# Side-chain swaps in a minibinder against a Brassicaceae TIR domain-containing protein

Target, a TIR domain-containing protein from Brassicaceae: MLISLTVFINFRGDQLRKNFIGYLVDALRRSEINVFIDDQEHIGEDLTNLFKRIEDSGIAIVVFSSRYTESKWCLEELVKIKERVEQGRLKVIPIFYKVSPTNVKRLKGEFGDNFRDREWEFESDEPKIKRWKEALAVVSRKFALTFDEQSALEIEFVNNIVKEVLKMLQDIYTMERSQSSR

Starting minibinder, 63 residues: NEREEDERLEVLRFVLRAERLGAPEFQELEDLFMSLVQNPGVNHAAKLARARALGERVERAAQ

A model of the two together, with the target as the first chain:
């Protein structure tokens, strides 16, 4: 069985779901890629089910946007993604969607302001804040794709993401077959 | 080269579809894909042509 290779998409915001994320999910599925999206509706939900979805995935796409750090749930998912990546059990593609990579890496701009709101909200839980900062630092420095609306068409960007996912699936598949998982 | 890479990824899509559908062509598609990856350039055109034919059979059977 291909590790199959579910692609988990970590993102924030209903508006992204209606445009960029929707186009990305459709394009991935047209290439026969199984996709799970975090729909951000976690009221009353147990994070165990969400972490199970991450554990069942082979690739995570992390969409950093200016409002990403509004969501403690996105940050909790990111910690789990970072742990799985460090264990060699998950590959990750960070996406800088209409946000400066520097602002994400240095916690500046709206991205940084929203993160500082989370720091204030959880100031009594230093380990949580530390894990969030570590996850941001690790994931944001992986090989990434950046969308700047002024320099590229969104459909071309989506196609580039799909190609990178297929290349990762190729690598995962060939490694697993070589290890006699077949 | 980049064209051959794109064509290998095309074959990967056939493999994924055949797996999803439980198609009998899956094993040969998988073997062709692995051969394309492990022996780049070797008989590329012939392997690609066979993979496309198998992929078309999978598509037709699913209609």
């Amino acid at each position: 069985m291909l590790i199959s290779l579910t692609v988990f998409i970590n993102f924030r915001g209903d508006q992204l779901r209606k445009n960029f994320i929707g186009y990305l999910v459709d394009a991935l599925r047209r290439s026969e890629i199984n996709v799970f999206i975090d729909d951000q509706e976690h009221i009353g939900e147990d994070l165990t089910n969400l972490f199970k979805r991450i554990e069942d995935s082979g690739i995570a796409i992390v969409v950093f946007s200016s409002r990403y750090t509004e969501s403690k749930w996105c940050l909790e998912e990111l910690v789990k993604i970072k742990e799985r990546v460090e264990q060699g059990r998950l590959k990750v593609i960070p996406i800088f969607y209409k946000v400066s990579p520097t602002n994400v890496k240095r916690l500046k701009g709206e991205f940084g302001d929203n993160f500082r709101d989370r720091e204030w909200e959880f100031e009594s839980d230093e380990p949580k804040i530390k894990r969030w900062k570590e996850a941001l630092a690790v994931v944001s420095r992986k090989f990434a794709l950046t969308f700047d609306e002024q320099s590229a068409l969104e459909i071309e960007f989506v196609n580039n993401i799909v190609k990178e996912v297929l290349k990762m699936l190729q690598d995962i598949y060939t490694m697993e077959r070589s290890q006699s998982s077949r | 080269n980049e064209r051959e890479e794109d064509e290998r990824l095309e074959v990967l899509r056939f493999v994924l579809r055949a797996e999803r559908l439980g198609a009998p062509e899956f094993q040969e598609l998988e073997d062709l894909f692995m051969s394309l990856v492990q022996n780049p350039g070797v008989n590329h055109a012939a392997k690609l042509a066979r993979a496309r034919a198998l992929g078309e059979r999978v598509e037709r059977a699913a209609q």

The site includes a target helix running from Lys163 to Arg177, where Leu166, Leu169 and Tyr173 lie among polar and basic residues. Beside it are Ser31, the loop residue Glu32 and, near the N-terminus, Leu2. Binder helix 1 spans the site from Lys163 to Glu32 and Leu2, while helix 2 meets the stretch from Gln170 to Arg177.

All structures are predicted, and each effect comes from comparing computed assessments of the interface, with nothing measured. Each candidate makes one swap in the reference, which is the best design at that point.

## The flanks at target Ser31, Tyr173 and Leu2

Candidate 1, R13M in helix 1, leaves predicted binding essentially unchanged. Binder Arg13 lies against target Ser31 and Leu166 and forms a hydrogen bond with Ser31. Methionine keeps both neighbours without the bond, which suggests that the arginine's polar tip is dispensable. Elsewhere, binder Phe33 gains contact with target Thr174, and binder Glu19 leaves target Leu2.

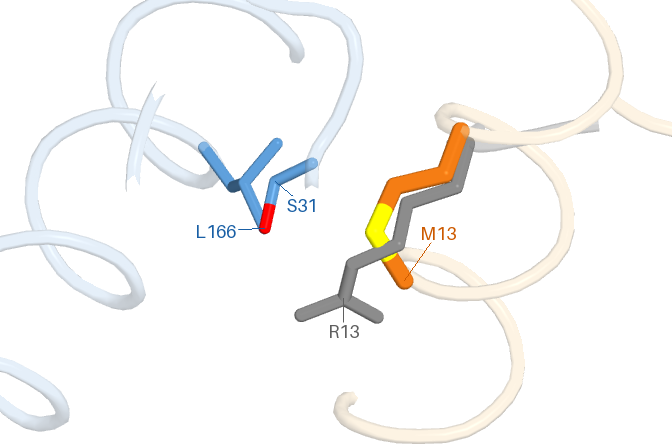
R13M beside target Ser31 and Leu166, with the old side chain in gray, the new one in orange and target residues in blue. In every panel, a dashed line is a polar contact in that particular model; only those that persist from model to model count as bonds in the text.

Candidate 2 makes E30Y in helix 2, with no appreciable effect on predicted binding. Binder Glu30 hydrogen-bonds to target Tyr173 and rests against it and Arg177. Tyrosine stays with Arg177 but exchanges Tyr173 for target Ile3, while binder Glu19 loses its hydrogen bond to the backbone of target Leu2. The new packing may roughly offset the lost polar contacts. Neither this swap nor R13M is kept.

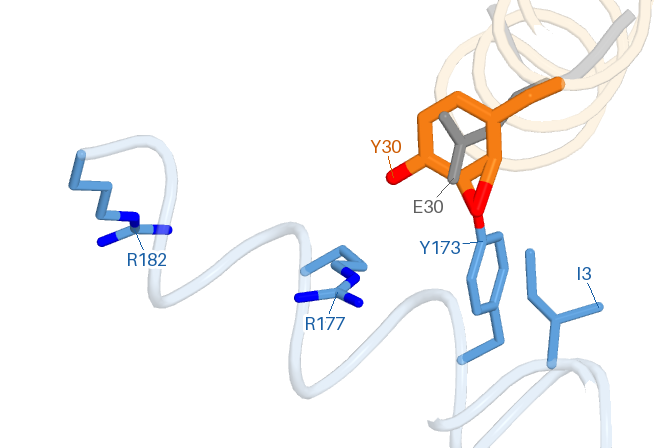
E30Y with target Ile3, Tyr173, Arg177 and Arg182.

Candidate 3, E19R in helix 1, is predicted to boost binding. The glutamate touches target Leu2 and hydrogen-bonds to its backbone, whereas the arginine only grazes target Met1, Leu5 and Tyr173. Binder Met34 also loses contact with Tyr173. These sparser contacts do not explain the gain. E19R is carried forward in the new reference.

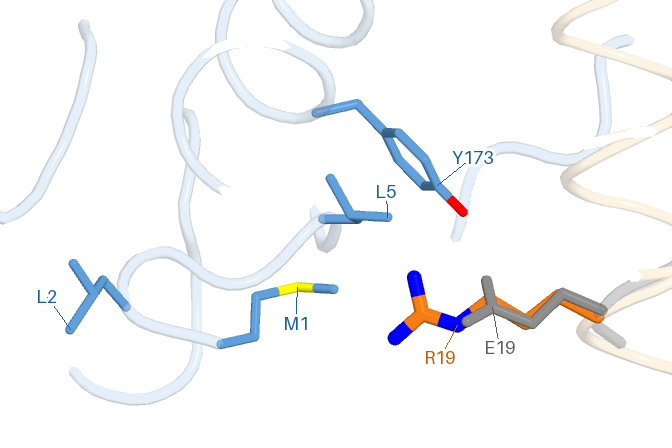
E19R with target Met1, Leu2, Leu5 and Tyr173.

## Helix 1 across target Leu166 and Glu32

In candidate 4, L9T is predicted to diminish binding. Binder Leu9 nestles among target Lys163, Leu166, Lys167 and Gln170, where a leucine and the carbon stems of polar side chains offer a nonpolar surface. The shorter, more polar threonine reaches only Leu166. It probably leaves this surface poorly covered, and a new contact between binder Leu12 and target Tyr173 does not compensate.

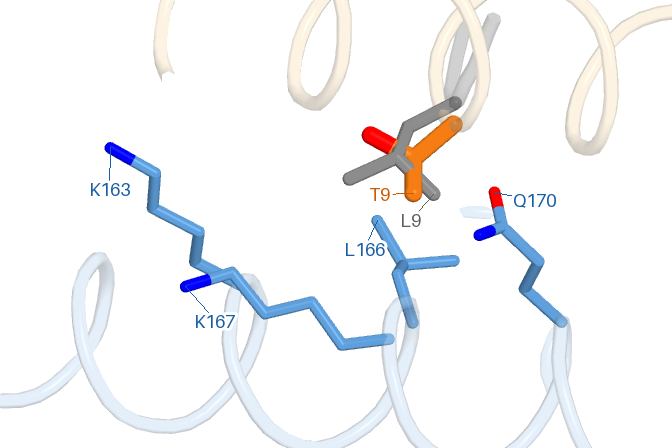
L9T with target Lys163, Leu166, Lys167 and Gln170.

Predicted binding also drops with candidate 5, R17H. Binder Arg17 lies along target Glu32 and forms a salt bridge with it. Histidine still touches Glu32 but, being shorter and mostly neutral, makes no bridge. The lost charge pair is the likely cost, even though binder Met34 regains target Tyr173.

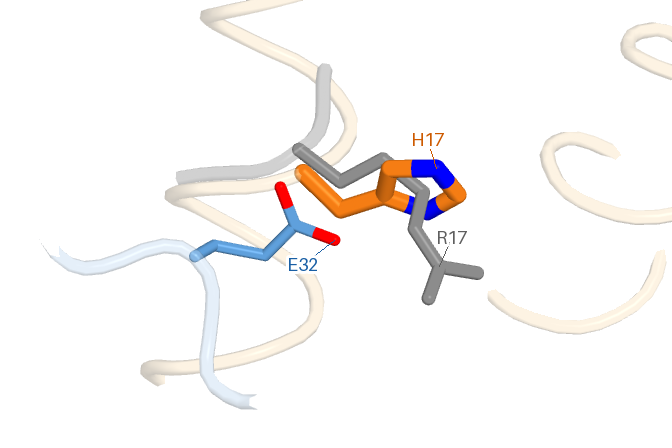
R17H with target Glu32.

Candidate 6 introduces R13Y, which is predicted to diminish binding. In the reference, binder Arg13 rests on target Ser31 and Leu166. Tyrosine retains Ser31 and meets target Glu32, but no longer touches Leu166. The rigid ring may be a poor shape for a position that spans two segments of the target.

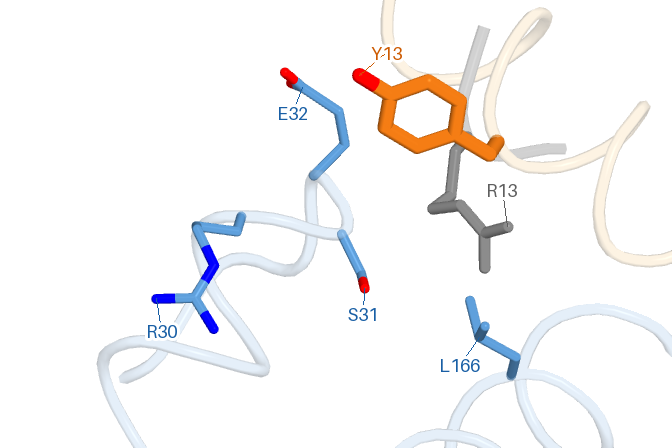
R13Y with target Arg30, Ser31, Glu32 and Leu166.

Candidate 7, L12A, is predicted to diminish binding sharply. Binder Leu12 sits against target Leu166, Leu169 and Gln170, in the most hydrophobic part of the site. With alanine the binder cannot be placed reliably, so no new contacts can be described. A plausible reading is that a methyl group is too small to anchor helix 1 on this patch.

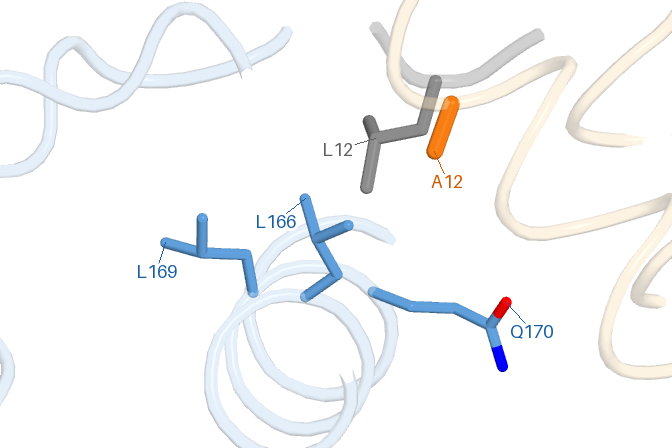
L12A with target Leu166, Leu169 and Gln170.

## Helix 2 at target Thr174 and Arg177

With M34R, candidate 8 is expected to bind less well than the reference. Binder Met34 covers target Thr174 and Arg177. Arginine leaves both for target Tyr173, touching it and hydrogen-bonding to its backbone. Binder Glu30 loses its packing and salt bridge with Arg177, although binder Arg13 recovers its hydrogen bond to target Ser31. A second positive charge near Arg177 may disturb this end of the interface more than the added bonds help.

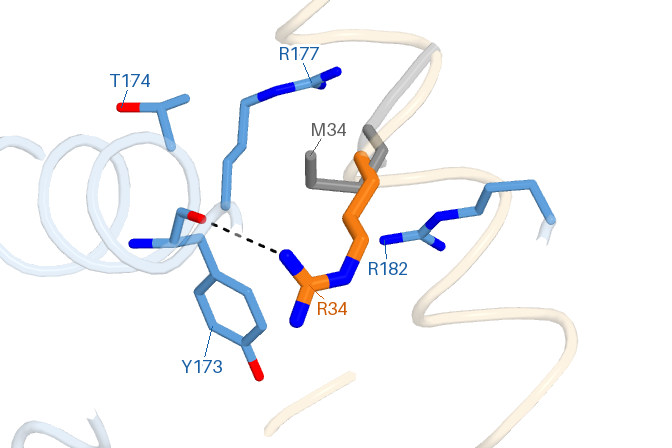
M34R with target Tyr173, Thr174, Arg177 and Arg182.

## Around target Ser31 and Glu32

Candidate 9, R13L, brings a large fall in predicted binding. Leucine touches target Ser31 and Leu166 just as arginine does, and the only contact lost is farther along helix 1, between binder Glu5 and target Lys167. The contacts do not account for so large an effect.

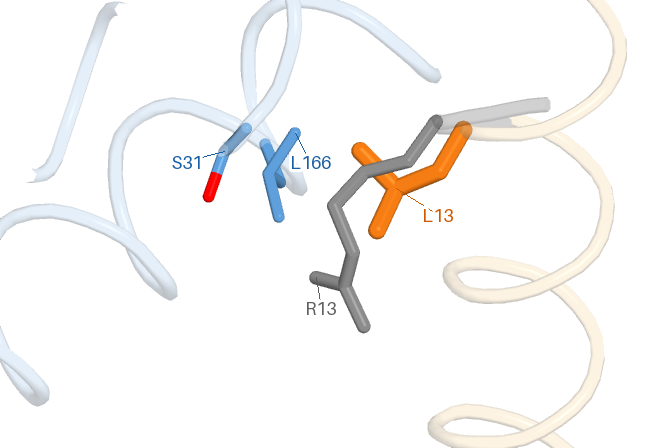
R13L with target Ser31 and Leu166.

Candidate 10, R13I, is predicted to boost binding. Isoleucine keeps target Ser31 and Leu166 and adds target Glu32. Hydrophobicity alone cannot be the reason, since methionine is neutral in the starting design and leucine is strongly unfavorable. Nor is reaching Glu32 sufficient, since tyrosine does so too. Isoleucine, which branches close to the backbone, may have the shape to meet all three residues at once. The reference now carries E19R and R13I.

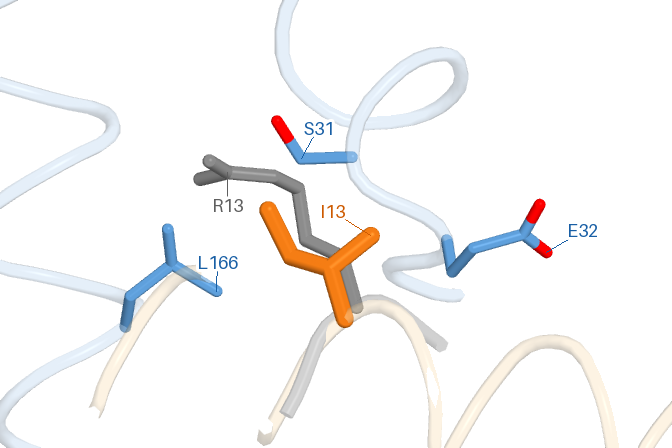
R13I with target Ser31, Glu32 and Leu166.

The R20H swap of candidate 11 diminishes predicted binding. Binder Arg20, about one helical turn beyond Arg17, supplies a second salt bridge to target Glu32. Histidine finds no lasting partner on the target, and binder Ile13 also loses its contact with Glu32. Together with R17H, this suggests that the acidic loop residue is best served by long, positively charged side chains at both positions.

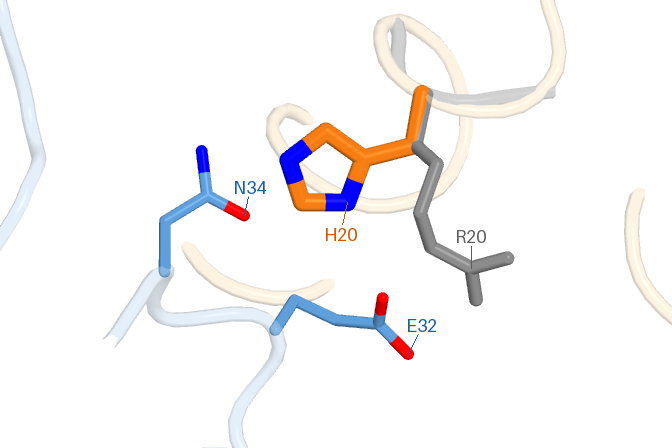
R20H with target Glu32 and Asn34.

## The start of helix 1 at target Lys163 and Lys167

Candidate 12 carries L9M and is predicted to bind more weakly. In the current reference, binder Leu9 contacts target Leu166, Lys167 and Gln170. Methionine keeps the first two and trades Gln170 for target Lys163, while binder Phe33 picks up target Thr174. Nonpolar character alone appears insufficient, and the branched leucine may fill this space better than a flexible, linear chain.

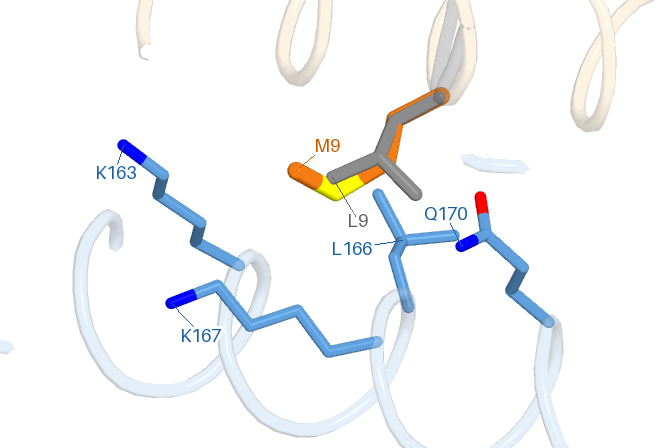
L9M with target Lys163, Leu166, Lys167 and Gln170.

In candidate 13, L9E is predicted to diminish binding greatly. Glutamate forms a salt bridge with target Lys163, but of the leucine's packing partners it retains only Leu166. Binder Glu2 loses its own bridge to Lys163, and binder Glu5 leaves target Lys167. The new charge pair thus seems merely to replace an existing one, at the price of putting a carboxylate on a nonpolar surface.

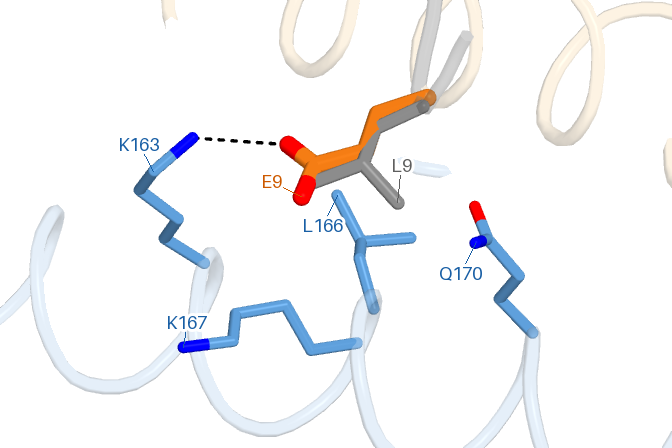
L9E with target Lys163, Leu166, Lys167 and Gln170.

Predicted binding holds steady in candidate 14, D6N. The salt bridge from binder Asp6 to target Lys163 becomes a hydrogen bond from asparagine. Binder Glu5 now bridges to that lysine, and binder Phe33 gains target Thr174. The clustered acidic residues of helix 1 seem able to stand in for one another. The reference retains Asp6.

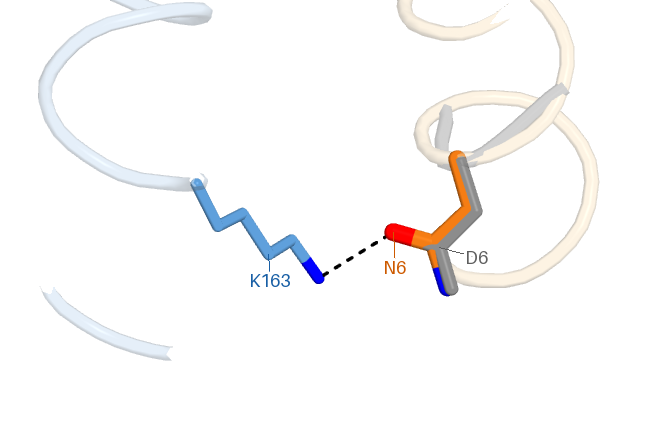
D6N with target Lys163.

## From target Leu2 to Tyr173 and Arg177

Candidate 15, R19K, makes little difference to predicted binding. Binder Arg19 leans on target Leu2 in the current reference, while lysine makes no persistent contact, so that packing probably contributes little. The result is compatible with the benefit of E19R coming from removing a negative charge or adding a positive one, though it establishes neither. Arg19 stays.

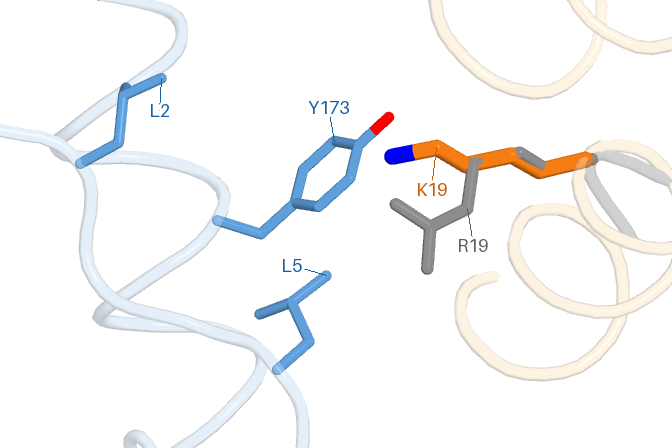
R19K with target Leu2, Leu5 and Tyr173.

With L12F, candidate 16 is predicted to bind about as well as the reference. Phenylalanine preserves the leucine's contacts with target Leu169 and Gln170 and extends to Tyr173. Its neighbours adjust: binder Phe33 exchanges target Tyr173 for Thr174, binder Ile13 loses target Glu32, and binder Val37 loses target Gln170. Position 12 tolerates added bulk far better than truncation to alanine, but the ring's gain may be cancelled by these losses. The swap is not adopted.

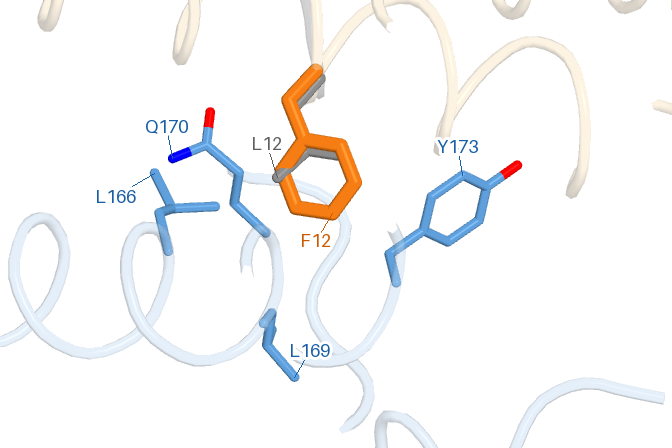
L12F with target Leu166, Leu169, Gln170 and Tyr173.

Candidate 17, F33Y in helix 2, is predicted to diminish binding. Binder Phe33 lies against target Gln170 and Tyr173. Tyrosine keeps both, adds target Thr174 and hydrogen-bonds to Gln170, while binder Val37 loses Gln170 and binder Glu5 loses target Lys167. Accommodating the hydroxyl may cost more, in lost hydration or shifted packing, than its hydrogen bond returns.

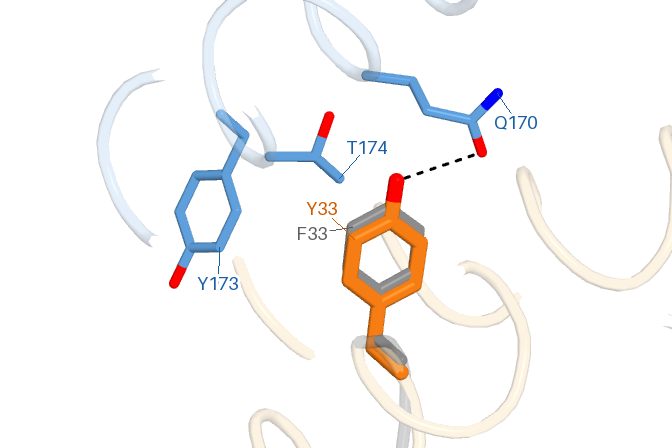
F33Y with target Gln170, Tyr173 and Thr174.

In candidate 18, D31A is predicted to be neutral for binding. Binder Asp31, in helix 2, forms a salt bridge with target Arg177 in the starting design but only brushes it in the reference. Alanine has no consistent contact with the target. The position appears peripheral, perhaps because binder Glu30 already pairs with Arg177, and the reference is unchanged.

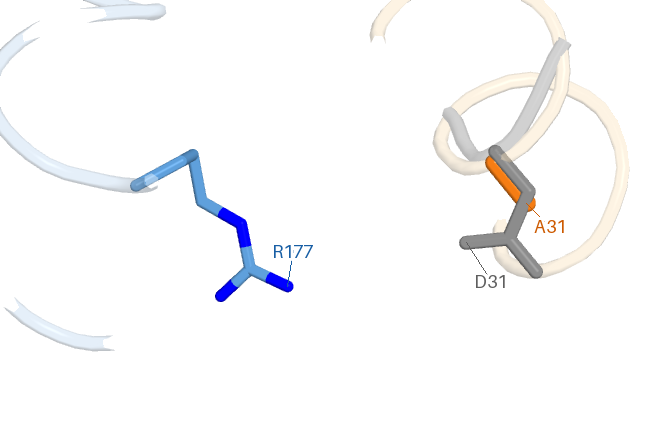
D31A with target Arg177.

## The interface as a whole

The best design is candidate 10, which carries E19R and R13I. It is predicted to bind better than the starting design, and its interface is modelled with confidence.

Final sequence: NEREEDERLEVLIFVLRARRLGAPEFQELEDLFMSLVQNPGVNHAAKLARARALGERVERAAQ

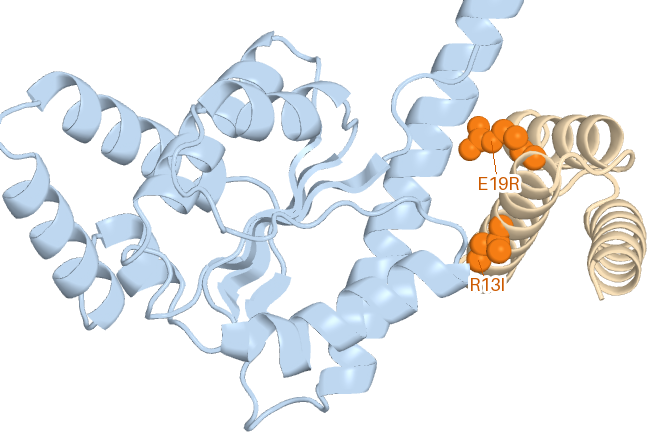
The final complex, with the target in pale blue, the binder in pale orange and the side chains from R13I and E19R as orange spheres.

The predictions favor a binder that covers target Leu166, Leu169 and Gln170 with well-fitted nonpolar side chains from helix 1. Binder position 9 prefers leucine to threonine, methionine and especially glutamate. Position 12 needs bulk, from leucine or phenylalanine. Position 13 appears sensitive to shape, with isoleucine best, methionine comparable to arginine, tyrosine worse and leucine much worse. On helix 2, Phe33 is preferred to tyrosine beside target Gln170 and Tyr173, and Met34 to arginine beside target Thr174 and Arg177.

Around this core, the predictions favor arginines at binder positions 17 and 20 to pair with target Glu32, and arginine or lysine over glutamate at position 19. Acidic binder residues face target Lys163 and Arg177, although positions 6, 30 and 31 each tolerate the one uncharged replacement tried. The changes to avoid are shrinking or charging the central leucines, exchanging the salt-bridging arginines for histidine, and adding a hydrogen bond or salt bridge at the expense of existing packing.